Side-chain requirements of a minibinder for a phage tail assembly chaperone-like domain-containing protein

Target sequence: MRFYSQTTQTTYLRGMHASMPDDAVEITDELYLAVIGNPPTGKVRAHDDRGLPYLVDTSEVVLDFAAPERDWRDTKLSSVMWLRERHRDQLEIGTATTLTGEQFKELLVYMQSLRDWPQSPDFPQAEHRPVAPSWIAEQTQ

Starting binder, 74 residues: SEKEFVKKEFKNVEKQFQKHKKAGDLLNMRYTLYNAVGYLAIELPELKKEQKEFLKVYEKMKKEFEEAVRRANQ

Predicted starting complex, target first:
Amino acid sequence: MRFYSQTTQTTYLRGMHASMPDDAVEITDELYLAVIGNPPTGKVRAHDDRGLPYLVDTSEVVLDFAAPERDWRDTKLSSVMWLRERHRDQLEIGTATTLTGEQFKELLVYMQSLRDWPQSPDFPQAEHRPVAPSWIAEQTQ
Amino acid sequence: SEKEFVKKEFKNVEKQFQKHKKAGDLLNMRYTLYNAVGYLAIELPELKKEQKEFLKVYEKMKKEFEEAVRRANQ
Repeated sequence: MRFYSQTTQTTYLRGMHASMPDDAVEITDELYLAVIGNPPTGKVRAHDDRGLPYLVDTSEVVLDFAAPERDWRDTKLSSVMWLRERHRDQLEIGTATTLTGEQFKELLVYMQSLRDWPQSPDFPQAEHRPVAPSWIAEQTQ
Repeated sequence: SEKEFVKKEFKNVEKQFQKHKKAGDLLNMRYTLYNAVGYLAIELPELKKEQKEFLKVYEKMKKEFEEAVRRANQ
């Protein structure tokens, strides 16, 4: 069963995703394919008052100058998500964790700052982006 | 099976991205990347290998999108 979130602008599958945003609404597979999955060239999604997607012409969309900065934020979150998952897996199976408890706390704080970045008064100014813990580069190489 | 369903969804995302890239449709390229992030968030242990492979595809698509944006802004 498929759900769509206007806030994240993506879909979630019940039983495959661990959680979904509070604004997620159920959509049919037909609506998903027509608007989200396989939109025709020159048309993009817009949202009604219920958060359901529908197609509009691309020319009707006002460019959102904040959109590239949201893209940056999403990229950074996804690039570190595996570190959180690895730490939780290691704790669950009882093996030694690769990150220290302090590093894991720093990771969670950083991930929260990334989630909150679009609500910051400094958003979308790149020079004020949340700063990653210095040790993250060693883990991603 | 859920594994085969998700693998098909991964391939469709890449197919849609390349279609939009060929057409110069920057907004749909961006929205297709949002779809990819949604699929990377799936938590099924049997998909770990496939998601690692799809993450590499996502990173390539993201680089191609960023390059397309740079060209459009010049």

The site on this phage tail assembly chaperone-like protein combines a hydrophobic patch at Leu13 and Met16, polar side chains at Arg2, Thr10 and Tyr32, and a stretch from Ile36 to Arg45 that offers backbone hydrogen bonds. The binder meets it mainly with its first two helices and the loop after each. All structures here are modelled, and the effect of each mutation is inferred by computation rather than measured. Each variant is made from, and compared with, the best design so far, termed the incumbent.

(1) Introduced into the starting design, aspartate in place of Asn35 produces a predicted gain in binding. In the binder's second helix, asparagine donates or accepts hydrogen bonds with target Arg45 and the Ile36 backbone. Aspartate instead forms a salt bridge with that arginine and a hydrogen bond to target Thr10. Adding a complementary charge without extra bulk plausibly explains the gain, although contacts elsewhere also change. This variant becomes the incumbent.

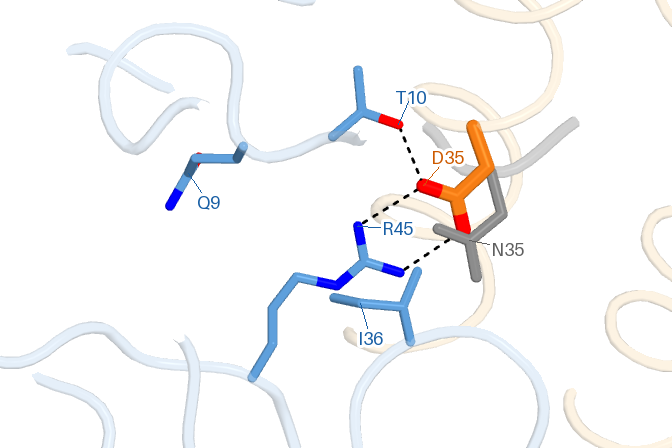
Aspartate (orange, new) in place of binder Asn35 (gray, old), with target Gln9, Thr10, Ile36 and Arg45 in blue. Each close-up shows one of several predicted models, with close polar atoms joined by dashes; the text counts only contacts that most of the models share.

(2) Against the incumbent, tyrosine in place of Arg30 together with threonine in place of Tyr58 likely loses heavily on binding. Arg30, in the binder's second helix, rests on target Ala67 and pairs with Asp71, while binder Tyr58, in the third, lies against target Ser78. The variant cannot be placed reliably on the target. Losing the charge pair or the aromatic bulk could be responsible, but the effects cannot be separated.

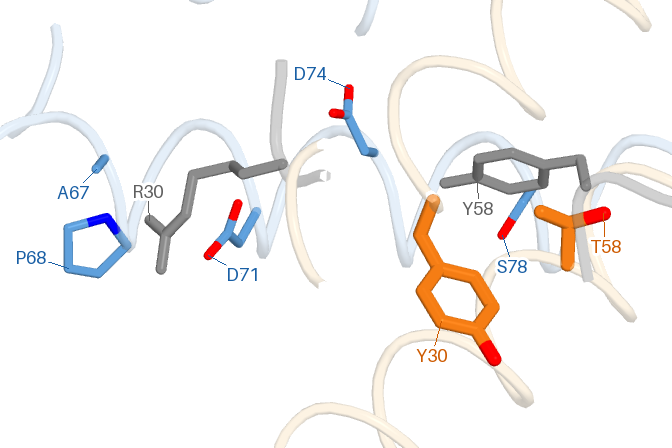
Tyrosine in place of Arg30 and threonine in place of Tyr58, superimposed on the earlier pose near target Ala67, Asp71 and Ser78.

(3) Relative to the incumbent, the variant with glutamine in place of Ile42 probably binds far worse. The isoleucine, in the loop after the second helix, covers target Met16 and His17. No dependable arrangement emerges for the variant, so its contacts are unknown, but a polar amide is presumably a poor substitute for a branched hydrocarbon against methionine.

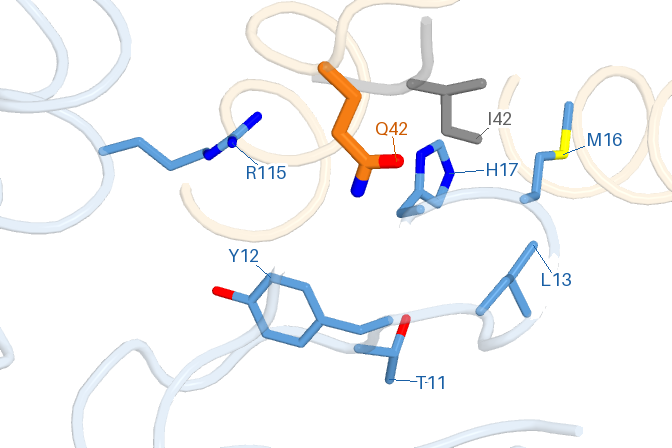
Glutamine in place of Ile42, near target Leu13, Met16 and His17.

(4) With serine in place of Gln16 and asparagine in place of His20, the binder is predicted to bind much more weakly. Both lie in the first helix. The glutamine lies against target Gly37 and Asn38 and hydrogen-bonds to the latter, whereas serine bonds only to the Gly37 backbone. The histidine grazes target Pro39, and its replacement finds no lasting partner. Serine's shorter reach is a plausible cause, though neither mutation is tested alone.

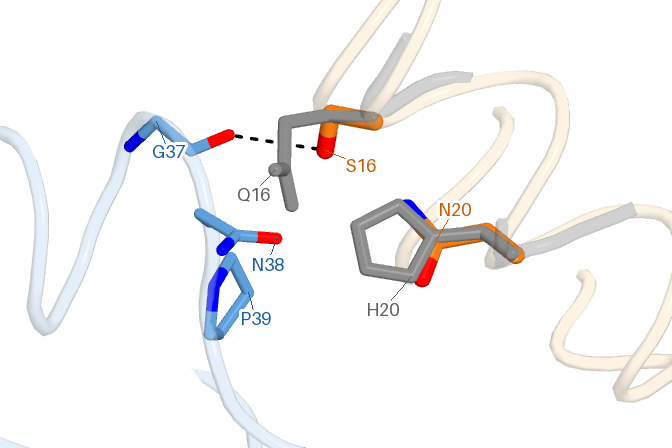
Serine in place of Gln16 and asparagine in place of His20, beside target Gly37, Asn38 and Pro39.

(5) Introduced into the incumbent, valine in place of Arg30 and tyrosine in place of Leu44 produce a large predicted loss in binding. The arginine's salt bridge to target Asp71 is no longer possible, and a larger ring replaces the loop leucine that touches target Met16. The modelled complex is too uncertain to show new contacts, and either mutation may contribute.

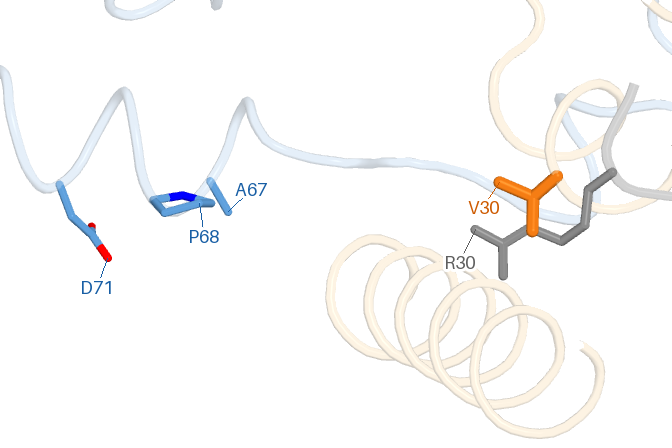
Valine in place of Arg30, near target Ala67, Pro68 and Asp71.

(6) Against the incumbent, isoleucine in place of Leu27 likely ties on binding. Early in the second helix, both isomers sit against target Val44, Thr58 and Val61, and isoleucine also reaches Leu63. The binder shifts, and its Arg30 loses the salt bridge to target Asp71. This largely nonpolar surface appears to accept either shape, and leucine is retained.

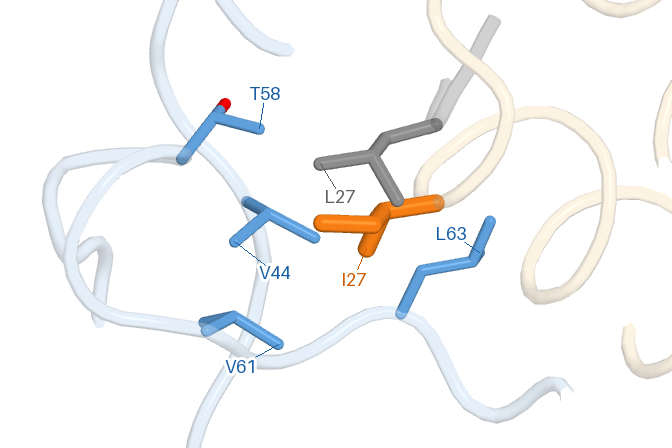
Isoleucine in place of Leu27, with target Val44, Thr58, Val61 and Leu63.

(7) Relative to the incumbent, the variant with tyrosine in place of Lys48 probably binds far worse. From the third helix, lysine forms salt bridges with target Asp89 and Glu92; tyrosine gives up both and leans on target Arg88. A neutral ring cannot balance those acidic residues, which may be why new contacts elsewhere fail to compensate.

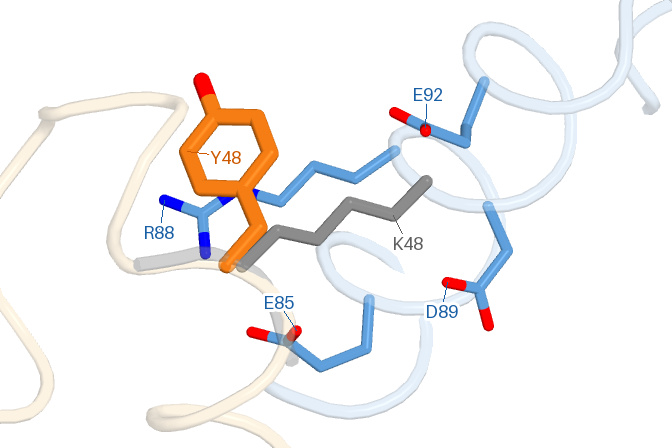
Tyrosine in place of Lys48, among target Glu85, Arg88, Asp89 and Glu92.

(8) With aspartate in place of Glu2 and lysine in place of Ala41, the binder is expected to bind more strongly. Either acid at the start of the first helix touches target Met16. At the end of the second, alanine skims target His17 and Arg115, and lysine only His17. The binder shifts and sheds several contacts, including the salt bridge from its Arg30 to target Asp71. The contacts do not explain the gain, and neither mutation can be credited alone. Both are carried forward.

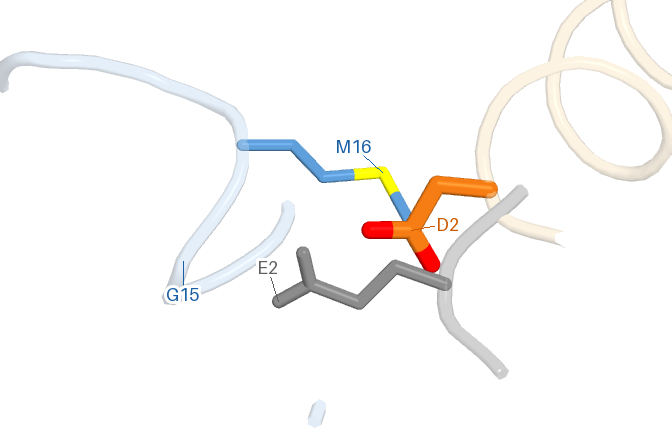
Aspartate in place of Glu2, beside target Gly15 and Met16.

(9) Introduced into the new incumbent, glutamine in place of Gly38 produces a large computed loss in binding. This second-helix position keeps its backbone hydrogen bond to target His17, and the added side chain meets target Thr10 and Tyr12. However, hydrogen bonds from binder Glu9 to target Tyr32 and from binder Tyr39 to target Arg2 disappear. Glycine may permit a close approach that a longer residue disturbs.

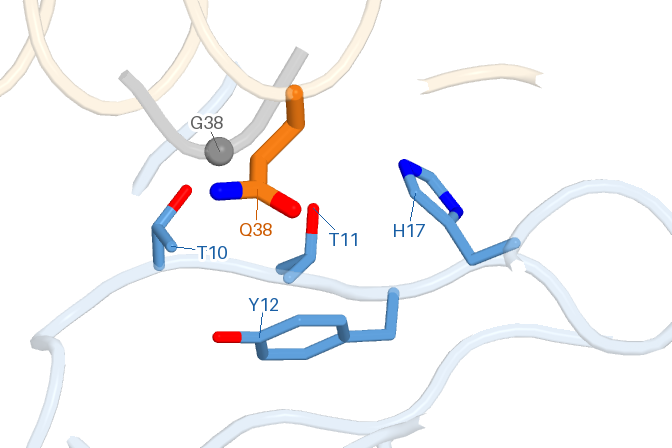
Glutamine in place of Gly38, with target Thr10, Thr11, Tyr12 and His17.

(10) Against the incumbent, alanine in place of Tyr31 likely loses on binding. The tyrosine, in the second helix, spreads across target Gln9, Val44 and Arg45 and hydrogen-bonds to Gln9. Alanine scarcely reaches the arginine, suggesting that a methyl group leaves too much of this surface uncovered.

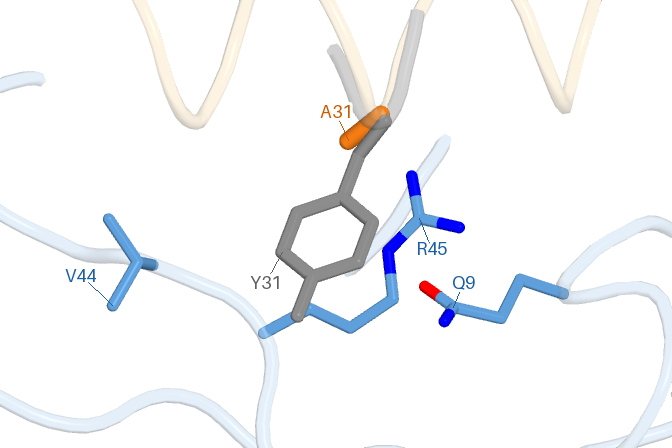
Alanine in place of Tyr31, facing target Gln9, Val44 and Arg45.

(11) Relative to the incumbent, the variant with tyrosine in place of Glu43 probably binds much worse. This loop position keeps its backbone-to-backbone hydrogen bond with target Met16 but loses contact with Ala18, and binder Tyr31 loses its bond to target Gln9. The side chain thus appears to matter, though these modest changes only partly explain so large a loss.

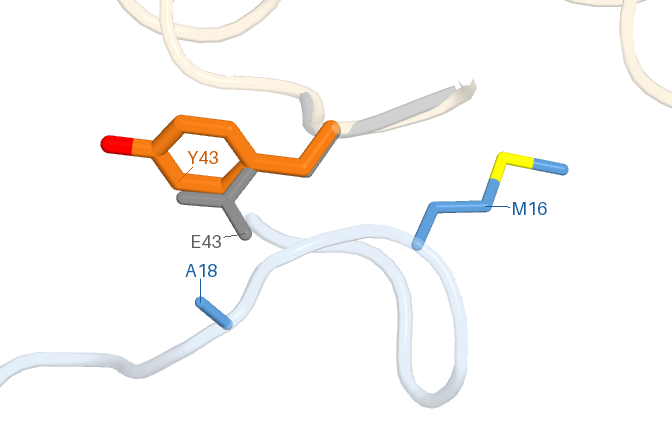
Tyrosine in place of Glu43, beside target Met16 and Ala18.

(12) With valine in place of Arg30, now as a single mutation, the binder is predicted to bind more weakly. In this incumbent the arginine lies against target Phe65, whereas valine makes no persistent contact. Valine is short and, being beta-branched, less suited to a helix; either property could contribute.

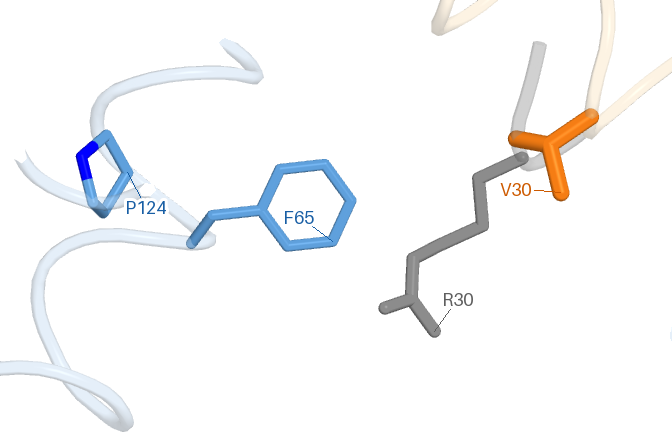
Valine in place of Arg30, near target Phe65 and Pro124.

(13) Introduced into the incumbent, glutamate in place of Arg30 produces a large predicted loss in binding. Contact with target Phe65 again vanishes, as do the hydrogen bonds from binder Glu9 to target Tyr32 and from binder Tyr39 to target Arg2. Since glutamate fares worse than valine, charge reversal near acidic target residues such as Asp71 may add to the cost of lost packing.

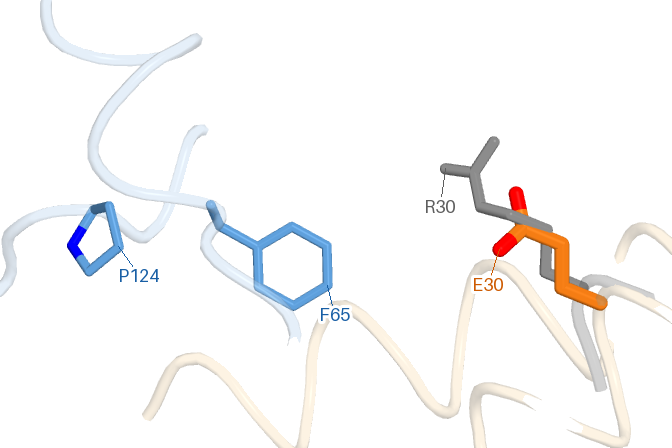
Glutamate in place of Arg30, near target Phe65 and Pro124.

(14) Against the incumbent, proline in place of Thr32 likely wins on binding. The threonine only brushes target Arg45, and proline has no stable contact. Elsewhere, binder Lys19, His20 and Ala23 settle against target Thr41, while binder Tyr31 leaves target Gln9 and Val44. Proline lacks an amide hydrogen and often bends a helix, so it may act indirectly, adjusting the second helix and thereby the seating of the first. This variant becomes the incumbent.

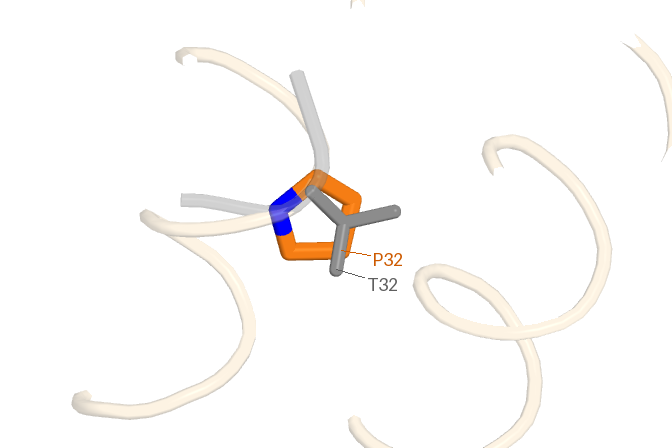
Proline in place of Thr32, with no target residue near enough to be drawn.

(15) Relative to this incumbent, the variant with leucine in place of both Glu9 and Asp35 probably binds far worse. In the first helix, the glutamate's salt bridge to target Arg2 and hydrogen bond to Tyr32 give way to marginal contact. Binder position 35 trades its hydrogen bond to target Thr10 for packing against Ile36. Hydrocarbon seems unable to satisfy these polar partners, though each mutation's share is unknown.

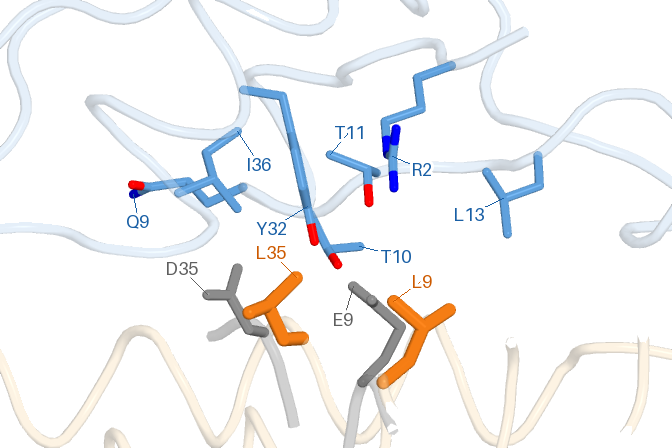
Leucine in place of Glu9 and Asp35, with target Arg2, Thr10, Tyr32 and Ile36.

(16) With isoleucine in place of Leu27, now in the proline-bearing incumbent, the binder is expected to bind about as strongly as before. Leucine touches target Val44 and Val61, and isoleucine only Val44. The position again appears tolerant of either isomer, and leucine stays.

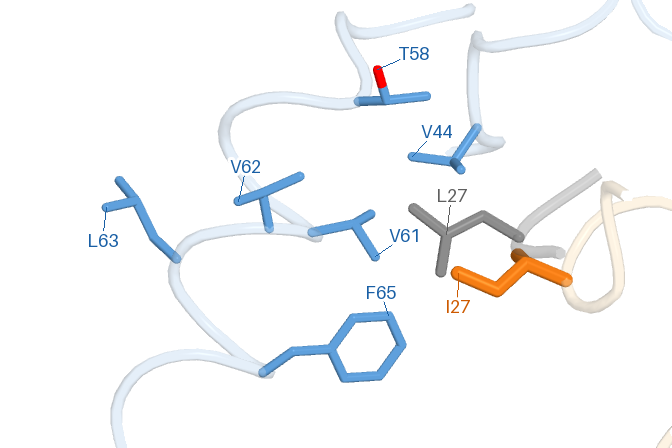
Isoleucine in place of Leu27, near target Val44, Thr58, Val61 and Leu63.

(17) Introduced into the incumbent, methionine in place of Glu66 produces essentially no net change in predicted binding. The glutamate, in the third helix, has no consistent partner, while methionine reaches target Pro121. This peripheral contact apparently adds little, and the mutation is not kept.

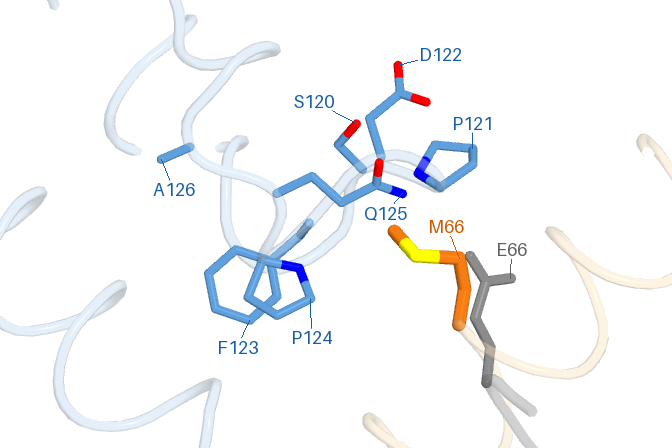
Methionine in place of Glu66, beside the target segment from Ser120 to Ala126.

The best design overall is variant 14, which carries Asp2, Pro32, Asp35 and Lys41. Its interface is modelled with confidence, and it is predicted to bind far better than the starting design.

Final sequence: SDKEFVKKEFKNVEKQFQKHKKAGDLLNMRYPLYDAVGYLKIELPELKKEQKEFLKVYEKMKKEFEEAVRRANQ

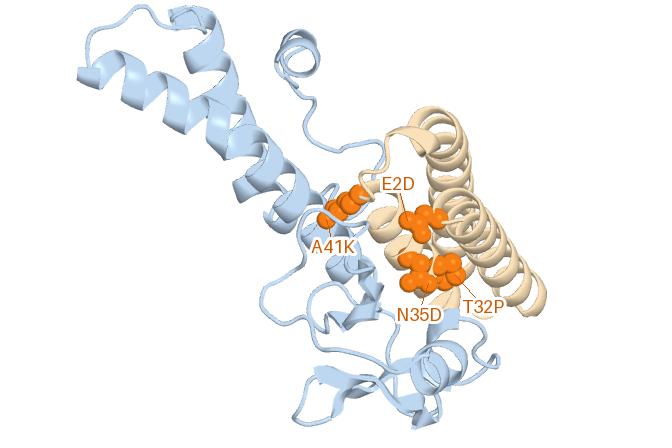
The final complex, with the target pale blue, the binder pale orange and the side chains that differ from the start as orange spheres.

The predictions favor a binder that surrounds target Met16 with nonpolar side chains, here Phe5, Val6, Ile42 and Leu44, and meets the polar residues nearby in kind. Binder Glu9 and Tyr39 engage target Arg2 and Tyr32, and binder Asp35 bonds to target Thr10, although its initial salt bridge does not persist. Long polar side chains at binder Gln16 and Lys19 reach the target's Asn38 loop. In the binder's second helix, the predictions favor leucine or isoleucine at 27, arginine at 30, tyrosine over alanine at 31 and glycine at 38, with glutamate at 43 and lysine at 48 further along. Of these, Arg30 and Lys48 are supported by earlier variants rather than by final contacts. Binder Pro32 and the pair Asp2 and Lys41 are also favored, for less evident reasons. The changes to avoid are added bulk at binder position 38, a polar amide at 42, tyrosine at 43 or 48, valine or glutamate at 30, joint shortening of 16 and 20, and joint replacement of the acids at 9 and 35 by leucine.